The target is a Fido domain-containing protein from Halobacteria.

Target sequence: MADDMLPTPEEILATHEELEDAYNMQYTGTRVPAPKLDLRDILQECEQYERPYFRAACLLRQLITMHLFEDGNKRTAWVTTREYLSRLDEVPAERGPTSERVLKRIRRYDVGEIAEWLEKGEIDKDRLQP

Starting binder: SERERILRRYRELEREAERAKRAGDLKREVEALKRLVNYADRHGVPNLEPLYAMIMAIHAYRAELRRRGLPPR

Structure prediction before any mutation:
């Protein structure tokens, strides 16, 4: 069986720390007292989806919207989601400048819409307006 | 134009990182990707994919250090 497991809370925190070390963030650290607990809850929600792209979409959306870090939430979410898909030999269909616009506005889309975007690059671009 | 100069420099940094990757020089690759990502961020250039590549290179470099019995960085 391919390793289809979502990342652990520790892996996500390590990714964020690596980003803080390599990328001169204006603010550092977490906004919450026990981030591993919040991450565990996020991962439990994502596990309820059976399809890998739905799990990836849930992970991306939840990491961005839960806002666990002072800075780097979108970047951490993207790298974490990319690592998950990479374990499955998958690559998001859209990886260009539109990706940053979608992440900035991710609350406007549900998990299924984000999953279609990750898998096929299809998304309602009218909702990318300011 | 200023935009053309920024993108030209961005592509130079990309090529530097790619050369390091092809050479198998993980430390050099990590340093080149850090420069690329920070340059792109400073100038508002989309950088999610180089950011991912940077993290993957860091993981690979740490794995190499562990394999050699050296402390992680």
């Amino acid at each position: 069986m391919a390793d289809d497991m979502l990342p652990t809370p520790e892996e996500i925190l390590a990714t964020h720390e690596e980003l803080e070390d390599a990328y001169n963030m204006q603010y550092t650290g977490t906004r919450v007292p026990a981030p591993k607990l919040d991450l565990r809850d996020i991962l439990q929600e994502c596990e309820q989806y059976e399809r890998p792209y739905f799990r990836a979409a849930c992970l991306l959306r939840q990491l961005i919207t839960m806002h666990l870090f002072e800075d780097g939430n979108k970047r951490t979410a993207w790298v974490t989601t990319r690592e998950y898909l990479s374990r499955l030999d998958e690559v998001p269909a859209e990886r260009g400048p539109t990706s940053e616009r979608v992440l900035k506005r991710i609350r406007r889309y549900d998990v299924g819409e984000i999953a279609e975007w990750l898998e096929k690059g299809e998304i309602d671009k009218d909702r990318l307006q300011p | 134009s200023e935009r053309e100069r920024i993108l030209r420099r961005y592509r130079e940094l990309e090529r530097e990182a790619e050369r390091a990757k092809r050479a198998g020089d993980l430390k050099r690759e990590v340093e080149a990707l850090k420069r690329l990502v920070n340059y792109a961020d400073r100038h508002g250039v989309p950088n999610l994919e180089p950011l991912y590549a940077m993290i993957m290179a860091i993981h690979a470099y740490r794995a190499e250090l562990r394999r050699r019995g050296l402390p992680p960085r």

All structures and binding effects here are predicted, not measured.

Problem. What does changing the binder's L to Q at position 48 do?

Solution. Predicted binding is greatly reduced. L48, in helix 3, nestles against target W78, S99, E100 and L103. Glutamine adds hydrogen bonds but loses L103, suggesting that nonpolar packing matters more here.

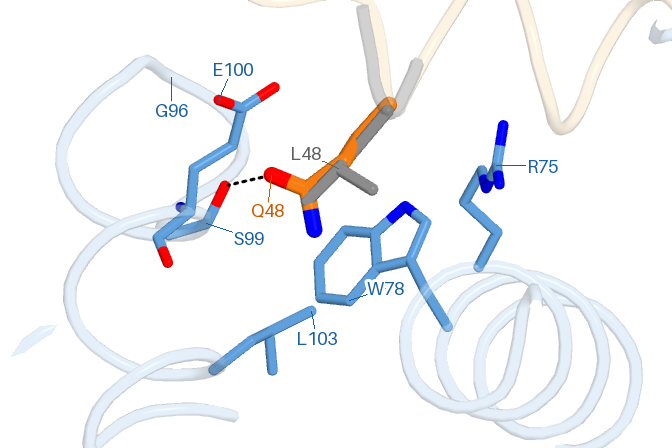
L to Q at position 48 (old side chain gray, new orange), with target W78, S99, E100 and L103 in blue. These views use one predicted model apiece and draw its polar contacts as dashes; the text counts only contacts that most of the models share.

Problem. How does R to K at position 62 fare?

Solution. Predicted binding is essentially unchanged. Either positive side chain forms a salt bridge with target E18. The parent sequence keeps R62.

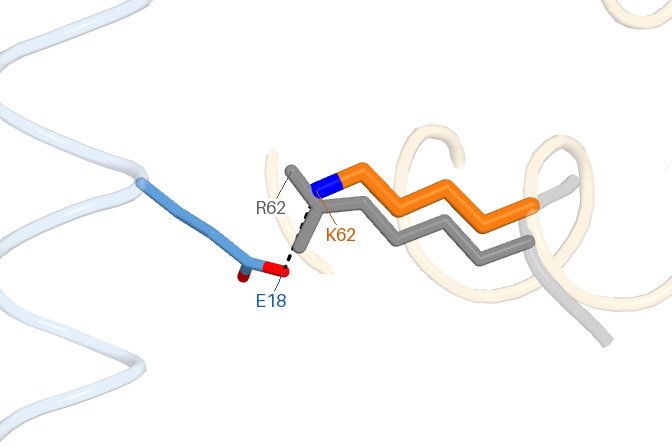
R to K at position 62, beside target E18.

Problem. What follows from N to G at position 38, L to A at 48 and R to Y at 62?

Solution. The candidate scores far below the parent sequence and cannot be placed reliably, so its contacts are unknown. The changes remove the side chain that bonds to the target's A22 backbone, most of L48's bulk and the charge facing target E18; any could matter.

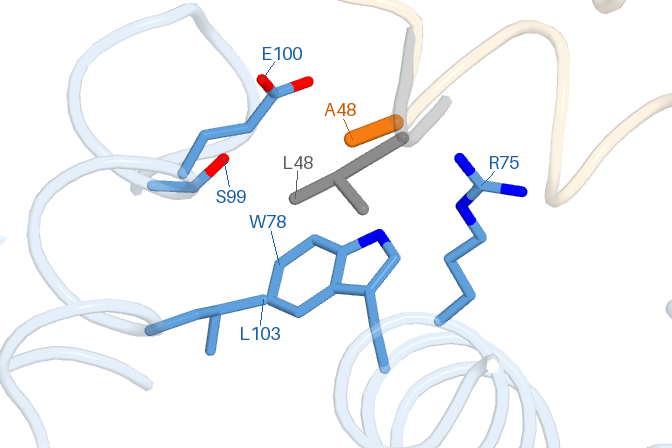
L to A at position 48, near target W78 and L103.

Problem. What about D to Y at position 41, L to I at 48 and E to R at 49?

Solution. Predicted binding is sharply reduced, and the binder's placement is uncertain. In the parent sequence, D41 pairs with target R75, and E49 with target R82 and R95. Removing one negative charge and reversing the other plausibly suits these arginines poorly.

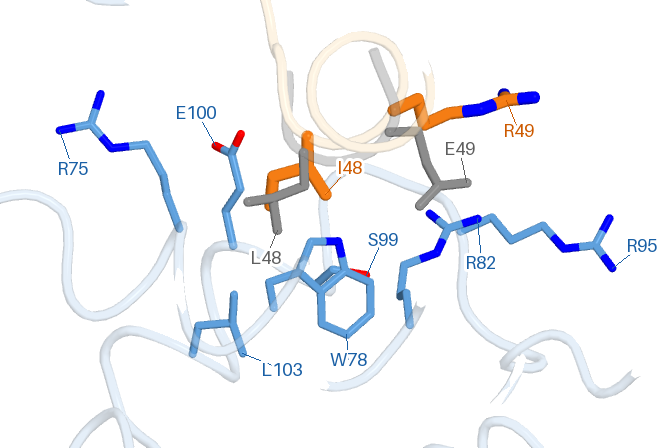
L to I at position 48 and E to R at 49, near target W78, R82 and R95.

Problem. How do N to H at position 38 and Y to R at 52 compare?

Solution. The candidate scores far below the parent sequence, with no dependable model of its contacts. Y52 lies against target V79, R82 and E83, so arginine might be repelled by R82, though replacing N38 may also contribute.

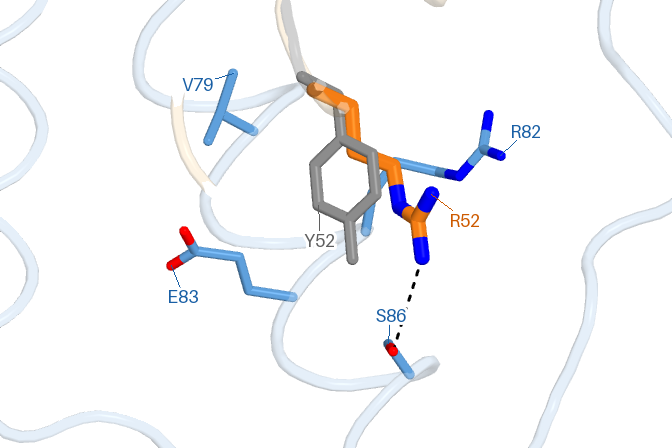
Y to R at position 52, with target V79, R82 and E83.

Problem. What comes of V to I at position 37, M to V at 54 and H to R at 59?

Solution. The modelled interface improves, and this becomes the parent sequence. H59 hydrogen-bonds to target E18, whereas R59 forms salt bridges with target E18 and E83 and a hydrogen bond to T15. I37 keeps target Y23 and adds A22, which V54 releases. The charge pairing is a plausible cause, but no change is tested alone.

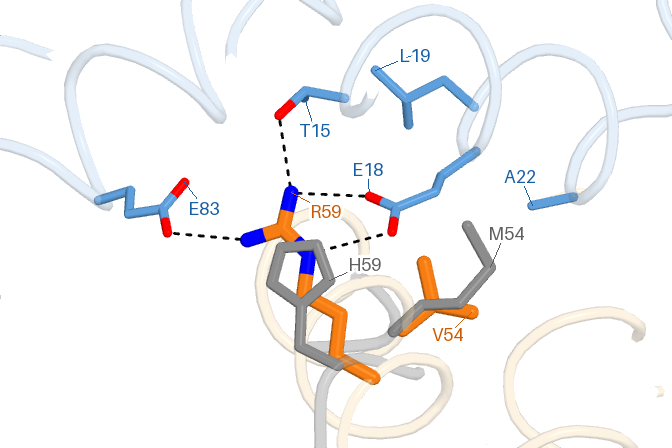
H to R at position 59 and M to V at 54, with target T15, E18, A22 and E83.

Problem. What happens with I to N at position 37, L to F at 48 and E to Q at 49?

Solution. The candidate is predicted to bind much more weakly. N37 loses target A22, F48 loses target S99, and neutral Q49 gives up the salt bridges to target R82 and R95. Each loss may contribute.

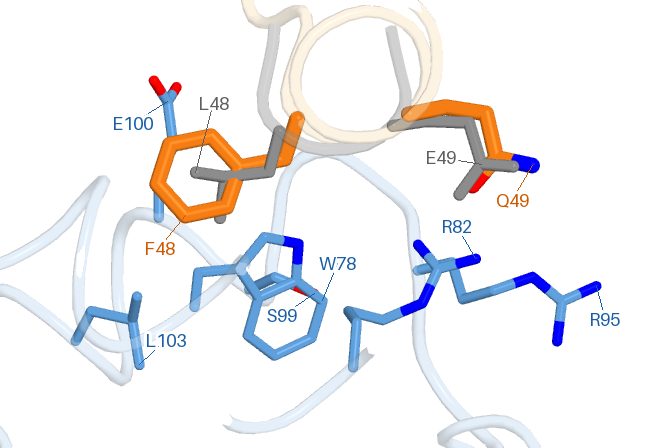
L to F at position 48 and E to Q at 49, with target W78, R82 and R95.

Problem. What is the effect of N to W at position 38?

Solution. It scores about level with the parent sequence, which keeps N38. Tryptophan likewise hydrogen-bonds to the target's A22 backbone and touches Y23, although binder I37 loses its contact with A22.

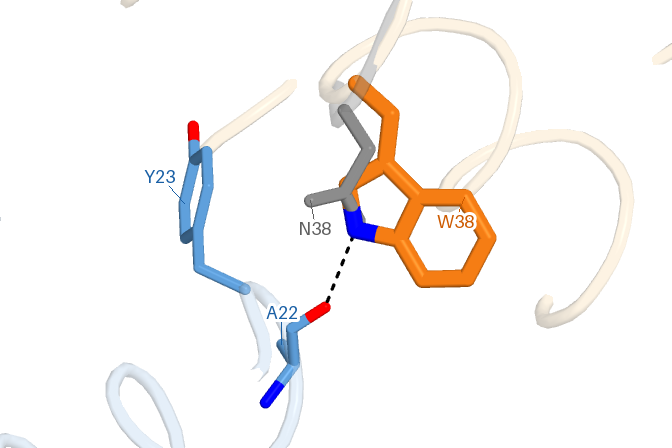
N to W at position 38, beside target A22 and Y23.

Problem. How do I to R at position 55 and R to E at 59 fare?

Solution. The modelled interface deteriorates badly. R55 takes over R59's links to target T15, E18 and E83 but loses isoleucine's contact with target L19. E59 puts a negative charge near target E83. Repulsion and poorer nonpolar packing may both count.

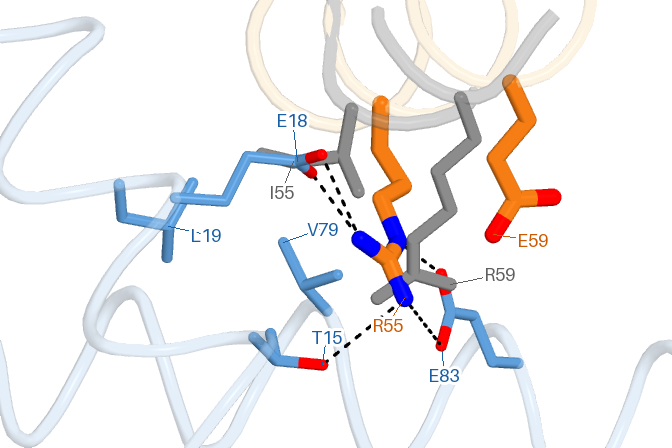
I to R at position 55 and R to E at 59, with target E18, L19 and E83.

Problem. What results from D to E at position 41, L to K at 48 and Y to Q at 52?

Solution. Predicted binding is about unchanged, and the parent sequence stays. E41 retains the salt bridge to target R75, while Q52 still touches target V79 and R82. K48 lies along target W78, E100 and L103; its long carbon chain may mimic leucine better than glutamine does. A new salt bridge from binder K34 to target D21 may offset losses elsewhere.

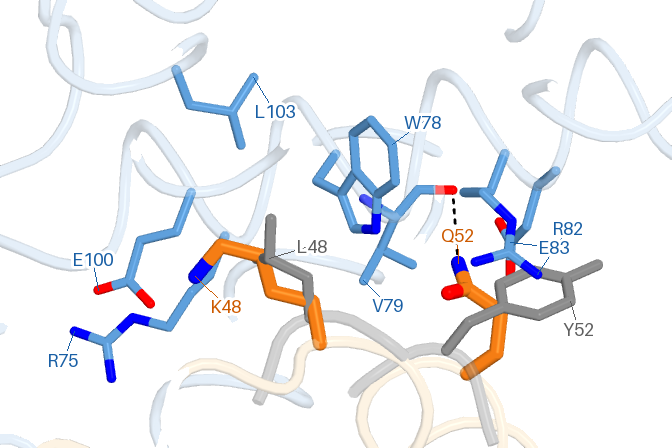
L to K at position 48 and Y to Q at 52, with target W78, V79, R82 and L103.

Problem. What does L to I at position 51 do?

Solution. The candidate is predicted to bind more tightly and becomes the parent sequence. L51 touches target L19, Y23, R75 and V79, while I51 keeps only R75. The contacts do not explain the gain.

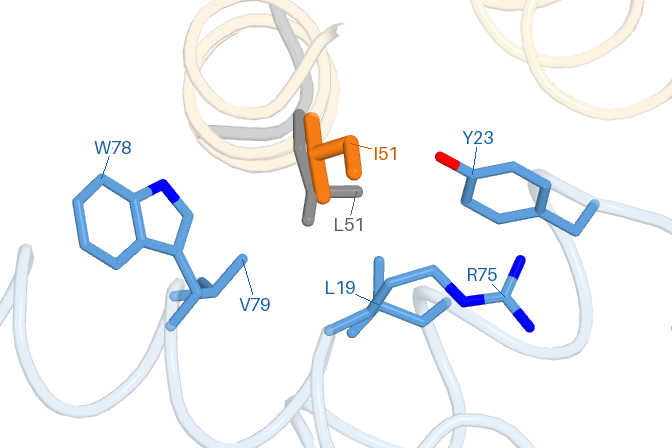
L to I at position 51, among target L19, Y23, R75 and V79.

Problem. And E to R at the binder's position 18?

Solution. Predicted binding is much the same, so the change is dropped. Neither side chain at this helix 1 position makes lasting contact with the target.

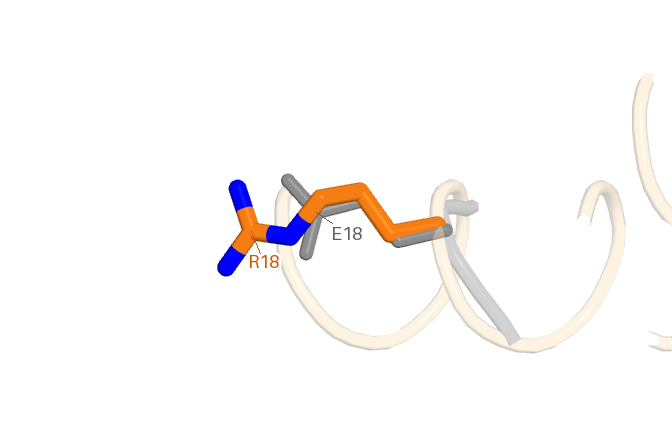
E to R at binder position 18, with no target residue near enough to draw.

Problem. What follows from K to L at position 34, E to W at 49 and I to Y at 55?

Solution. The candidate scores far below the parent sequence. L34 still touches target A22, and Y55 adds hydrogen bonds to target T15 and E18. However, W49 trades salt bridges with target R82 and R95 for packing, and binder N38 loses target A22 and Y23. These losses may outweigh the gains.

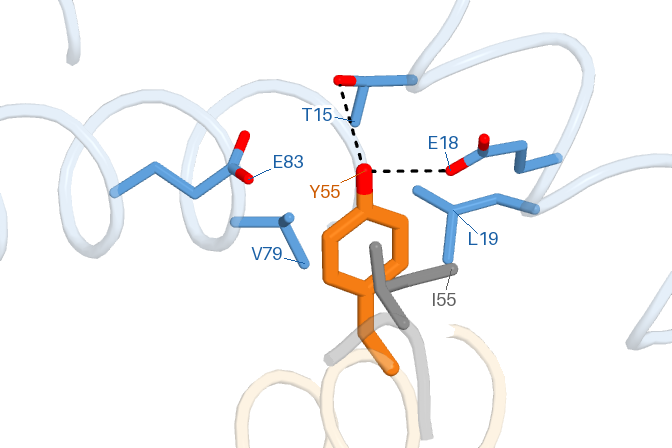
I to Y at position 55, with target T15, E18, L19 and V79.

Problem. How does A to E at position 53 compare?

Solution. It scores roughly level, and the parent sequence keeps A53. Although in helix 3, neither residue steadily engages the target.

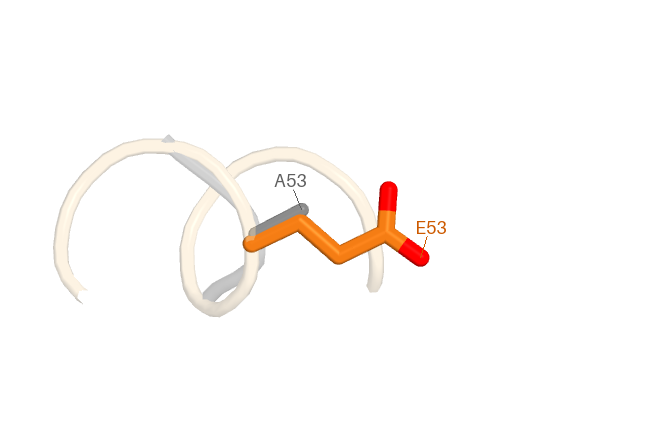
A to E at position 53, with no target residue within drawing range.

Problem. What comes of L to Y at position 33 and I to A at 51?

Solution. Predicted binding is improved, and both changes enter the parent sequence. A51 keeps target R75 and adds Y23. Binder N47 gains a hydrogen bond to target Y23, and L48 reaches target R75. A smaller side chain may let the surfaces settle closer. Position 33 has no steady target contact before or after, but could act indirectly.

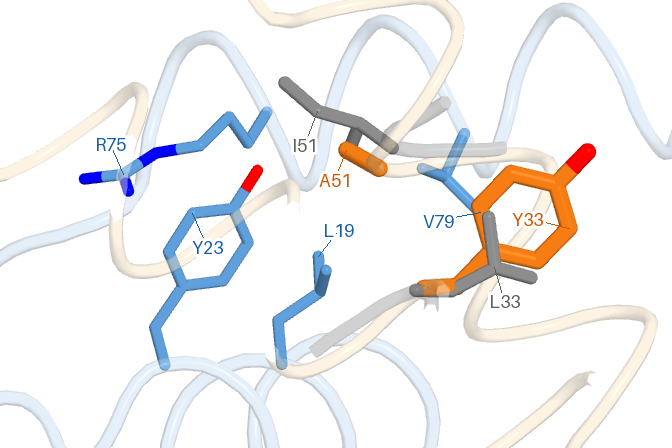
I to A at position 51 and L to Y at 33, with target Y23 and R75.

Problem. What about N to Q at position 47, L to F at 48 and Y to S at 52?

Solution. Predicted binding is greatly reduced. In the loop, Q47 loses asparagine's hydrogen bonds to target Y23. F48 gains target K74 but loses S99, and S52 only grazes target V79 and R82, which tyrosine covers. The effects cannot be separated.

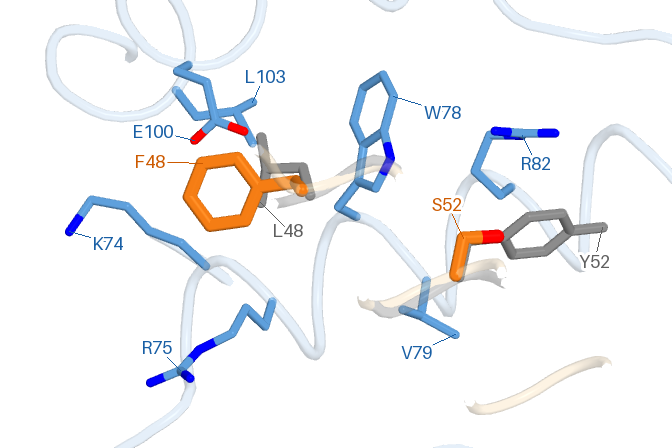
L to F at position 48 and Y to S at 52, with target K74, W78, V79 and R82.

Problem. How do A to F at position 51 and I to L at 55 fare?

Solution. The modelled interface deteriorates sharply. F51 gains target L19 as L55 loses it, and hydrogen bonds from binder N38 and N47 to target A22 and Y23 disappear. The large ring may prop the surfaces apart, though L55 could share responsibility.

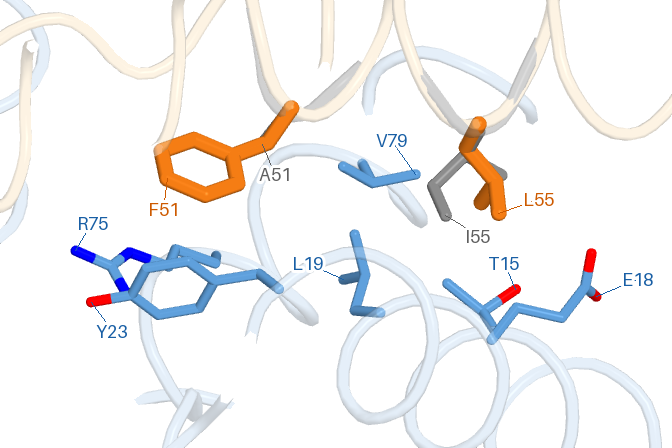
A to F at position 51 and I to L at 55, with target L19, Y23 and V79.

The best design overall carries Y33, I37, A51, V54 and R59. It scores far above the starting binder, and its interface is modelled with confidence.

Final binder: SERERILRRYRELEREAERAKRAGDLKREVEAYKRLINYADRHGVPNLEPAYAVIMAIRAYRAELRRRGLPPR

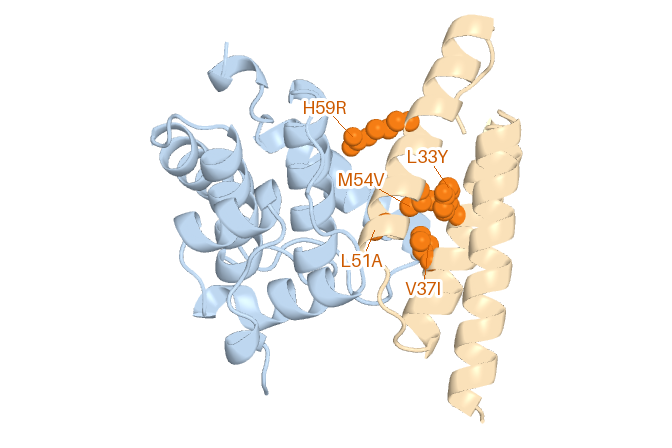
The final complex, with the target pale blue, the binder pale orange and changed side chains as orange spheres.

Against this target, the predictions favor a largely nonpolar face on helix 3, flanked by complementary charges. That means leucine at 48 against target W78 and L103, a compact residue at 51 beside target Y23 and R75, and Y52 and I55 around target V79. Acidic residues at 41 and 49 meet target R75, R82 and R95, while basic residues at 59 and 62 meet the acidic patch of target E18 and E83. Hydrogen-bonding side chains at 38 and 47, with I37, hold target A22 and Y23.

The predictions disfavor glutamine at 48. On evidence from combined changes only, they also disfavor losing the acid at 49, placing an acid at 59, replacing I55 or putting a large ring at 51. Extra hydrogen bonds alone do not ensure tighter predicted binding.